# Tuning a nanobody against a Streptomyces acyl carrier protein

The starting design is a 124-residue nanobody (VHH) set against an acyl carrier protein from Streptomyces, possibly a single domain of it. All structures here are models, so every effect on binding is a prediction.

Target: MSEITVTTGSQTLDKEELRLLVADILDLDPAEVTDEAHFVDDLDVDSLMALEIAVRLEREYEVKLAEPELASVTSLQSTHALLQDKLQEKA

Starting nanobody: QVQLQESGGGLVQAGDSLRLSCAASGRTSRISTMGWFRQAPGKEREFVAGIKRFLGTTHYADFVKGRFTISRDNVKNTVYLQMNSLKPEDTAVYYCAAEAFSLLRGGGGEYDYWGQGTQVTVSS

Computed backbone of the complex, before any changes:
């Protein structure tokens, strides 16, 4: 059985990769997912889309998002700030 | 829907270095992991290295022993395999592979897209 060496990557979160992730889930052009656009109010995110955002964030960034933290998943800007905090906690 | 194009293979001498590139195009938005596999004549395809898109976490097969380094250029949707201190045993076709995110499947280990391969030949 081969041994695999794991190296942890950078703790700095790339906002543009996050924009692409969100845009893919919402089936929008990345340009429509502006930093301040509200997911529910401006981009018509419903409960299923919100769940998919949360699941993908947890899987791709390897974090757990508690219910109070999900309240911050409302825009690209707030989501980016939340994930930066979560990744710093893992460090 | 995703196309992977490898480049950078060739003939080199033992001890030399090579850098392989893999450019992803098409619908790349769901790509979660990219990696490299290799297959020598008469042998099974084996994992070489992988890199997670969003965290940048890297994984290497044991035989790499620090000789190879995987990296990613997020702007170009390109991954690289820097291969140093090459040995004749490294002679193989090197394949780029990508894993896409799926809600129905847990992450890790299943690569959905494959390139055509690039030949690396290391002479003694």
């Amino acid at each position: 059985m081969s041994e695999i060496t794991v190296t942890t990557g950078s703790q700095t979160l790339d906002k543009e990769e996050l924009r692409l992730l969100v845009a893919d889930i919402l089936d929008l052009d990345p340009a429509e997912v502006t930093d301040e656009a509200h997911f529910v109010d401006d981009l018509d995110v419903d409960s299923l889309m919100a769940l998919e955002i949360a699941v993908r964030l947890e899987r791709e960034y390897e974090v757990k998002l508690a219910e109070p933290e999900l309240a911050s998943v409302t825009s690209l800007q707030s989501t980016h700030a939340l994930l930066q905090d979560k990744l710093q906690e893992k460090a | 829907q995703v196309q992977l194009q490898e480049s950078g293979g060739g003939l080199v001498q033992a001890g030399d270095s090579l850098r392989l590139s893999c450019a992803a195009s098409g619908r790349t938005s769901r790509i979660s992991t990219m990696g490299w596999f290799r297959q020598a004549p008469g042998k099974e395809r084996e994992f070489v290295a992988g890199i997670k898109r969003f965290l940048g976490t890297t994984h290497y097969a044991d035989f790499v022993k620090g000789r190879f380094t995987i990296s990613r250029d997020n702007v170009k949707n390109t991954v690289y395999l820097q291969m140093n201190s090459l040995k004749p045993e490294d002679t193989a076709v090197y394949y780029c592979a990508a894993e896409a995110f799926s809600l129905l499947r847990g992450g890790g280990g299943e690569y959905d897209y494959w390139g055509q391969g690039t030949q690396v030949t290391v002479s003694s």

Numbering runs sequentially along each chain rather than following an antibody scheme.

The nanobody lies mostly against the target's helices. In CDR1, Arg27 and Arg30 form salt bridges with target Asp24, and Ser32 hydrogen-bonds to target Glu60. In CDR2, Lys52 and Arg53 pair with target Glu62 and Glu17, while Phe54 and Leu55 flank target Tyr61. In CDR3, Phe101 rests on target Arg56 and Arg59, and Leu103 on target Glu52 and Val55. Nanobody Thr58 and Tyr60 also make backbone hydrogen bonds to a target strand.

Every mutation is in the nanobody. Each mutant is built from and compared with the parent sequence, the best design up to that point.

## F54H

Problem: What does F54H, in CDR2, do to predicted affinity?

Solution: It falls steeply, and the parent stays. Phe54 packs against target Glu17, Leu21, Glu60 and Tyr61, whereas the histidine mutant cannot be placed reliably on the target. Histidine is aromatic but smaller and more polar, so it probably makes a poor partner for the nonpolar surfaces of Leu21 and Tyr61.

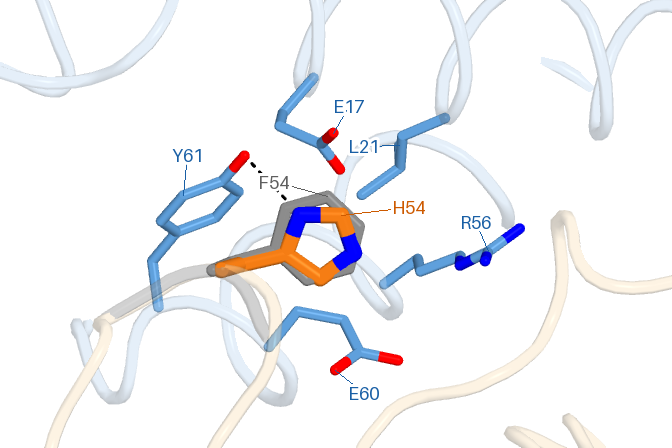
F54H near target Glu17, Leu21, Arg56, Glu60 and Tyr61, with the old side chain gray, the new one orange and target residues blue. Only one of the repeated predictions is pictured each time, with dashes for its possible hydrogen bonds; a bond that most other predictions lack is treated as absent in the text.

## G107N

Problem: How does G107N, in CDR3, compare with the parent?

Solution: The two are about level by the score, so the parent is kept. Gly107 only grazes target Arg59, while asparagine rests against it and forms a hydrogen bond. Framework Arg72 also gains a salt bridge to target Glu17. New polar contacts may merely repay the cost of displacing water.

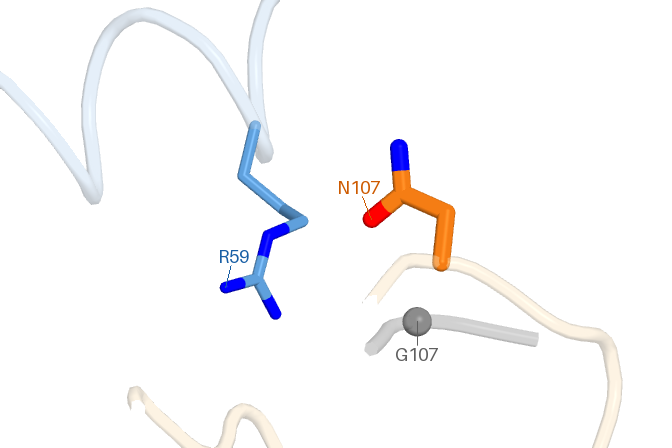
G107N beside target Arg59.

## T33V

Problem: What follows from T33V, in CDR1?

Solution: Predicted affinity hardly moves, and the mutation is not adopted. Neither threonine nor the similarly shaped valine has a lasting target contact. Elsewhere, nanobody Arg72 and Asn74 gain bonds to target Glu17 and Asp14, while Arg27 loses its bridge to target Asp24, a trade that may cancel out.

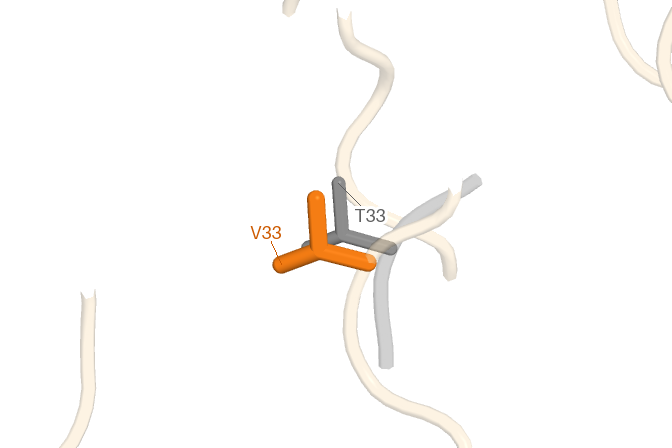
T33V, with no target residue close enough to draw.

## F54L + T57S

Problem: How does the CDR2 pair F54L + T57S fare?

Solution: The mutant is far inferior by the score and is dropped. No dependable binding position emerges. Phe54 is closely packed in the parent, whereas Thr57 just brushes target Thr7, Thr8 and Gly9. Losing the ring is therefore the likelier cause, although this pair cannot separate the two.

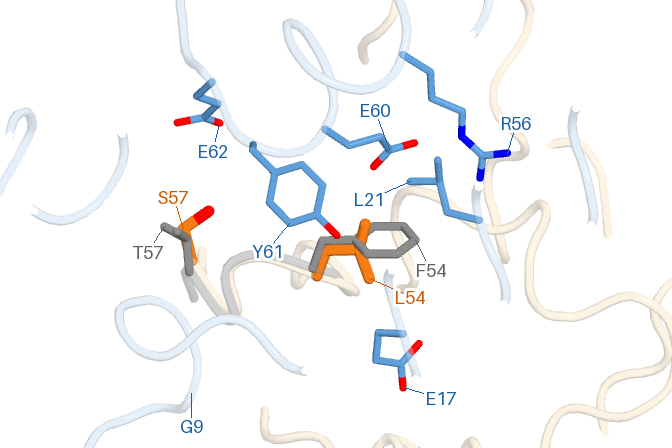
F54L + T57S near target Gly9, Glu17, Leu21, Arg56, Glu60, Tyr61 and Glu62.

## G56Y + F101Y

Problem: What happens with G56Y + F101Y, which puts tyrosines in CDR2 and CDR3?

Solution: Predicted affinity falls, so the parent stands. Like the glycine before it, Tyr56 only skims the target's N-terminal stretch. Tyr101 keeps the packing on target Arg56 and Arg59 and adds Glu60. However, nanobody Arg27, Ser32 and Leu103 lose their respective contacts with target Asp24, Glu60 and Glu52. Accommodating the tyrosines may shift the interface, but neither can be singled out.

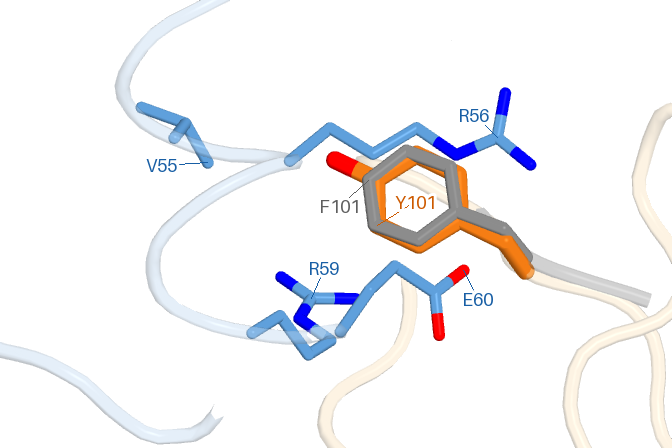
F101Y near target Val55, Arg56, Arg59 and Glu60.

## F101Y + L103F

Problem: Where does the CDR3 pair F101Y + L103F rank?

Solution: It is superior by the score and becomes the parent sequence. Tyr101 still lies on target Arg56 and Arg59, and Phe103 takes over leucine's contacts with target Glu52 and Val55. Nanobody Glu99 gains a salt bridge to target Arg59, while Ser102 and Arg105 lose backbone hydrogen bonds to it. Aromatic faces suit arginine's flat, charged end, and phenylalanine may cover Val55 more fully than leucine does. For now the credit belongs to the pair.

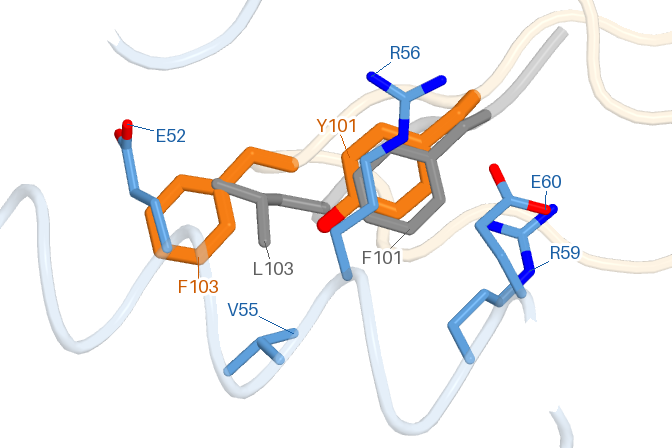
F101Y + L103F near target Glu52, Val55, Arg56, Arg59 and Glu60.

## S102D

Problem: What is the effect of S102D, between those two rings?

Solution: Predicted affinity is essentially unchanged, and the parent remains. Neither serine nor aspartate holds a target contact here, so the added charge finds no partner across the interface. Nanobody Leu55 slips off target Leu87 at no evident cost.

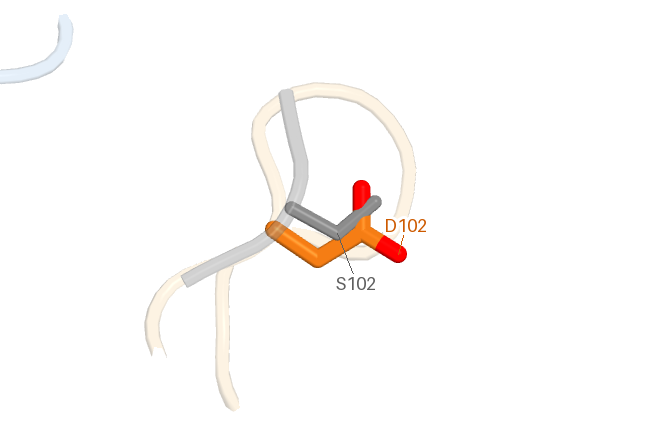
S102D, with no target residue near enough to show.

## R30H + S32E

Problem: How does CDR1 respond to R30H + S32E?

Solution: Predicted affinity falls sharply, and both mutations are discarded. The model finds no convincing complex. In the parent, Arg30 bridges to target Asp24, despite the like charge of target Arg56 nearby, and Ser32 bonds to target Glu60. Histidine is mostly neutral, and glutamate would put one acid beside another. Either could account for the loss.

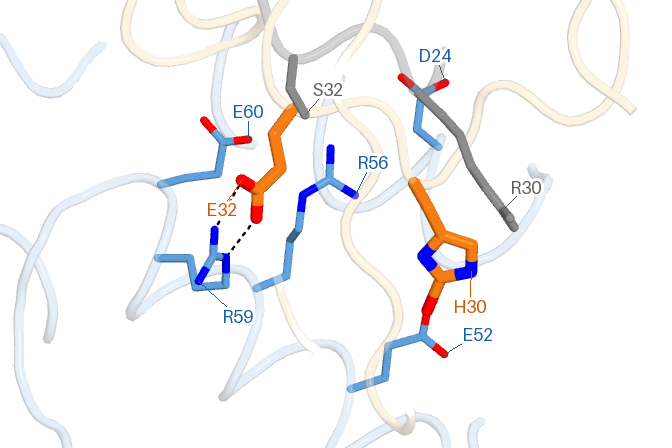
R30H + S32E near target Asp24, Glu52, Arg56, Arg59 and Glu60.

## S32R + F54N

Problem: What does S32R + F54N do across CDR1 and CDR2?

Solution: By the score this mutant is far inferior, so the parent stays. Its placement on the target is uncertain. Arginine could in principle pair with target Glu60, but it is much longer than serine and would sit near target Arg56 and Arg59. Small, polar asparagine is unlikely to reproduce the packing of Phe54. Their separate effects are unknown.

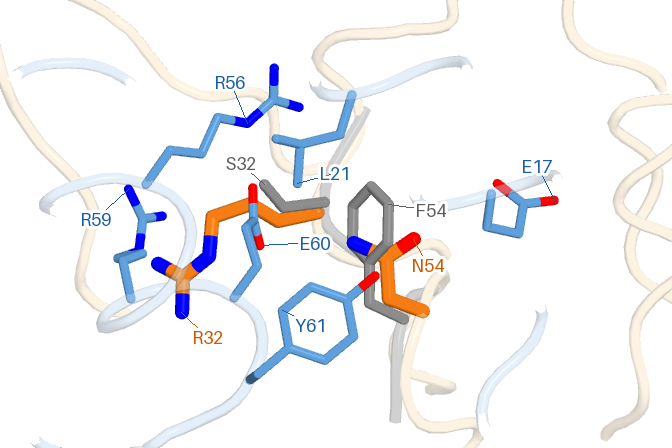
S32R + F54N laid onto the parent's pose, near target Glu17, Leu21, Arg56, Arg59, Glu60 and Tyr61.

## E110L

Problem: What comes of E110L, which removes a CDR3 charge?

Solution: The mutant roughly ties with the parent and is set aside. Position 110 has no persistent target contact with either side chain, which probably explains why such a large chemical change matters so little.

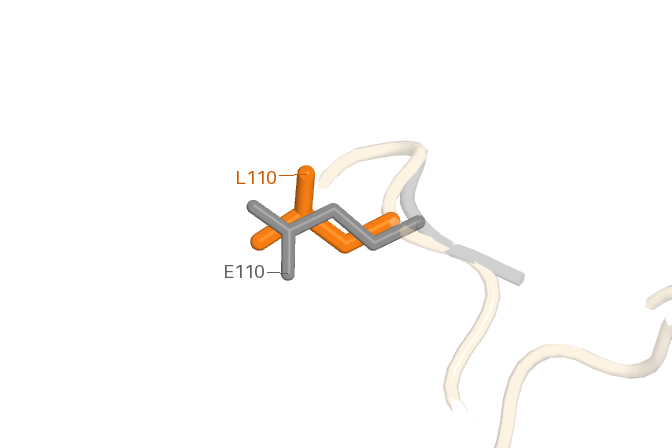
E110L, with no target residue in drawing range.

## F103L + E110L

Problem: How does F103L + E110L, which restores the original Leu103, compare?

Solution: It is inferior by the score, and the parent is retained. The packing of Phe103 on target Glu52 and Val55 gives way to a backbone hydrogen bond with target Arg59. Nanobody Ser102 regains a similar bond, but Glu99 loses its salt bridge. Leu110 stays clear of the target. Since E110L alone is neutral on this parent, the loss points to F103L and supports the ring at 103.

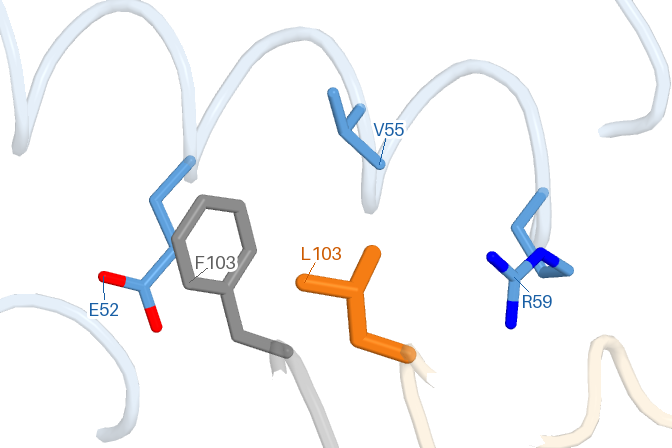
F103L near target Glu52, Val55 and Arg59.

## I51A + G107N

Problem: What happens when I51A + G107N alters CDR2 and CDR3 together?

Solution: Predicted affinity falls a long way, and neither mutation is kept. Asn107 hydrogen-bonds to the backbone of target Arg59, a residue that glycine scarcely reaches. Position 51 makes no regular target contact before or after, so the contacts do not explain the result. G107N is neutral on the earlier parent, which casts suspicion on I51A: isoleucine may support CDR2 from within.

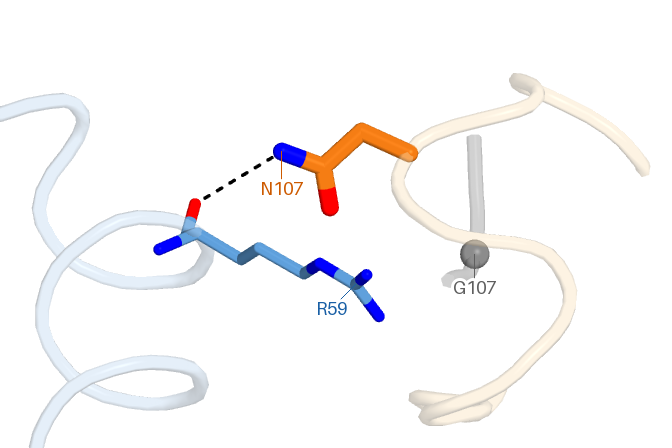
G107N beside target Arg59, with the parent laid onto the mutant's pose.

## G56M

Problem: What does G56M, in CDR2, change?

Solution: Predicted affinity rises, and this mutant is the new parent sequence. Gly56 has no stable contact in the preceding parent, while methionine lightly touches target Gly9 and Ser10. Nanobody Phe103 also gains packing on target Leu51. A flexible side chain may fit this edge more easily than the tyrosine tried earlier, but such faint contacts explain little.

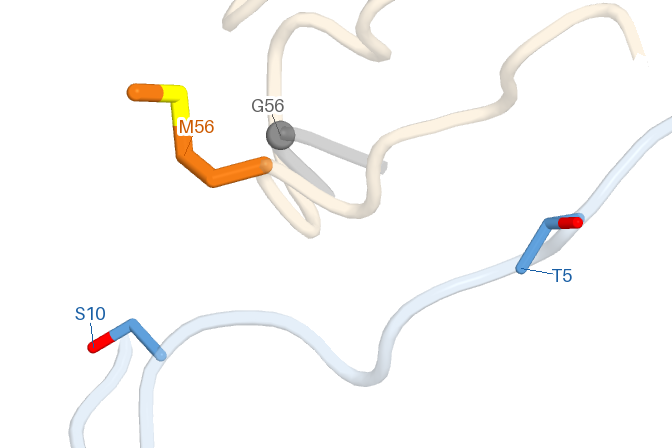
G56M near target Thr5 and Ser10.

## T33V + S102D

Problem: How does T33V + S102D fare on the parent carrying Met56?

Solution: The pair is superior by the score and is carried forward, although each mutation alone is neutral on an earlier parent. Neither position holds a target contact before or after. Instead, framework Arg72 gains a salt bridge to target Glu17, and Asn74 gains hydrogen bonds to target Asp14 and Glu17, while Phe103 leaves target Leu51. The benefit appears indirect, perhaps through a small change in how the nanobody sits.

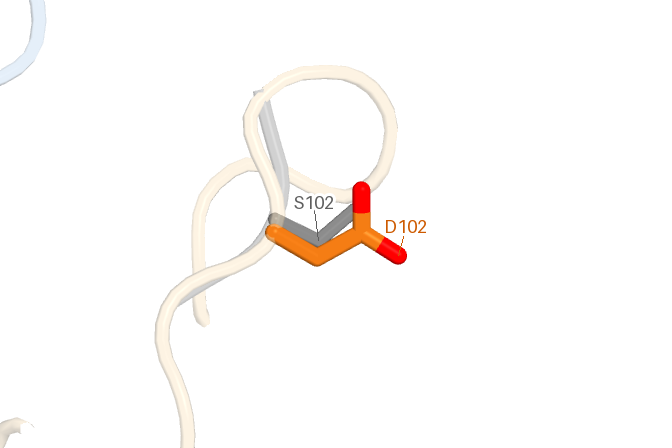
S102D, with no target residue close enough to appear.

## S32Y + L55T

Problem: What is the result of S32Y + L55T, in CDR1 and CDR2?

Solution: Predicted affinity falls heavily, leaving the parent in place. No trustworthy arrangement of the complex is found. Tyrosine may be too bulky where Ser32 bonds to target Glu60. Shorter, more polar threonine may fail to replace the packing of Leu55 on target Tyr61, Glu62 and Leu87. Either or both could be responsible.

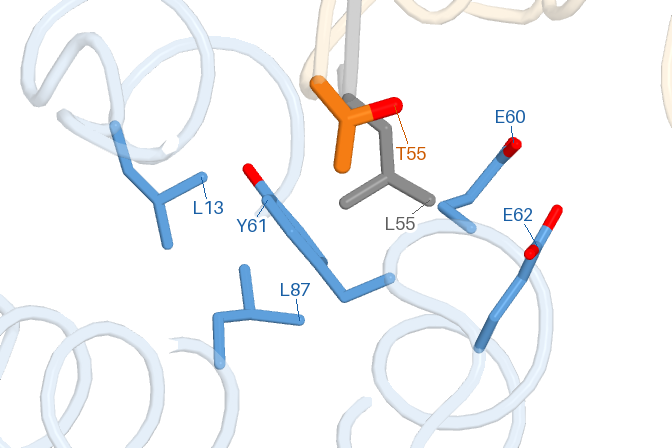
L55T laid onto the parent's pose, near target Leu13, Glu60, Tyr61, Glu62 and Leu87.

## F54L

Problem: What does F54L do by itself?

Solution: The mutant is far inferior by the score and is rejected. Leucine still packs on target Glu17, Glu60 and Tyr61 but misses Leu21. Nanobody Ser32 loses its bond to target Glu60, and Glu99 its bridge to target Arg59. New packing by Arg30 on target Asp24 and by Tyr101 on target Glu60 does not compensate. Together with F54H, this suggests that the site needs both the reach and the nonpolar face of phenylalanine.

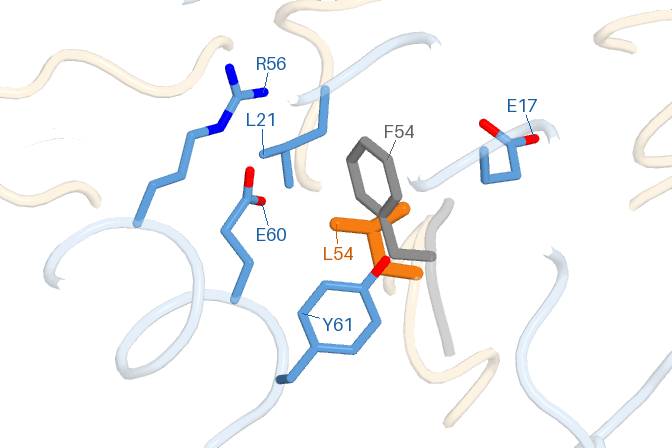
F54L near target Glu17, Leu21, Arg56, Glu60 and Tyr61.

## What this target wants from a binder

The best design carries T33V + G56M + F101Y + S102D + L103F. Its predicted affinity is far above that of the start, and its interface is modeled with confidence.

Final nanobody: QVQLQESGGGLVQAGDSLRLSCAASGRTSRISVMGWFRQAPGKEREFVAGIKRFLMTTHYADFVKGRFTISRDNVKNTVYLQMNSLKPEDTAVYYCAAEAYDFLRGGGGEYDYWGQGTQVTVSS

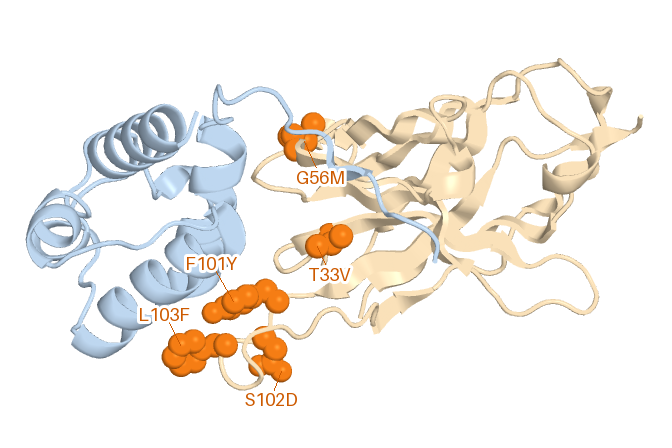
The final complex, with the target pale blue, the nanobody pale orange and side chains that differ from the start as orange spheres.

The predictions favor a nonpolar CDR2 anchor, with Phe54 spanning target Leu21 and Tyr61 and Leu55 reaching target Leu87. In CDR3 they favor aromatic rings: Phe103 over target Glu52 and Val55, and, less certainly, Tyr101 against target Arg56 and Arg59.

Complementary charges surround this packing. Nanobody Arg30 meets target Asp24, Lys52 meets target Glu62, Arg53 and Arg72 meet target Glu17, and Glu99 meets target Arg59. Small polar side chains supply hydrogen bonds: Ser29 to target Asp24, Ser32 to target Glu60, and Asn74 to target Asp14 and Glu17. Met56 and the Val33 and Asp102 pair help the predictions with little or no direct contact.

The predictions argue most clearly against smaller or more polar residues at nanobody position 54, and also against returning to leucine at 103. Enlarging Ser32, replacing Arg30, and shrinking Ile51 or Leu55 all look risky, although each is tested only alongside another mutation.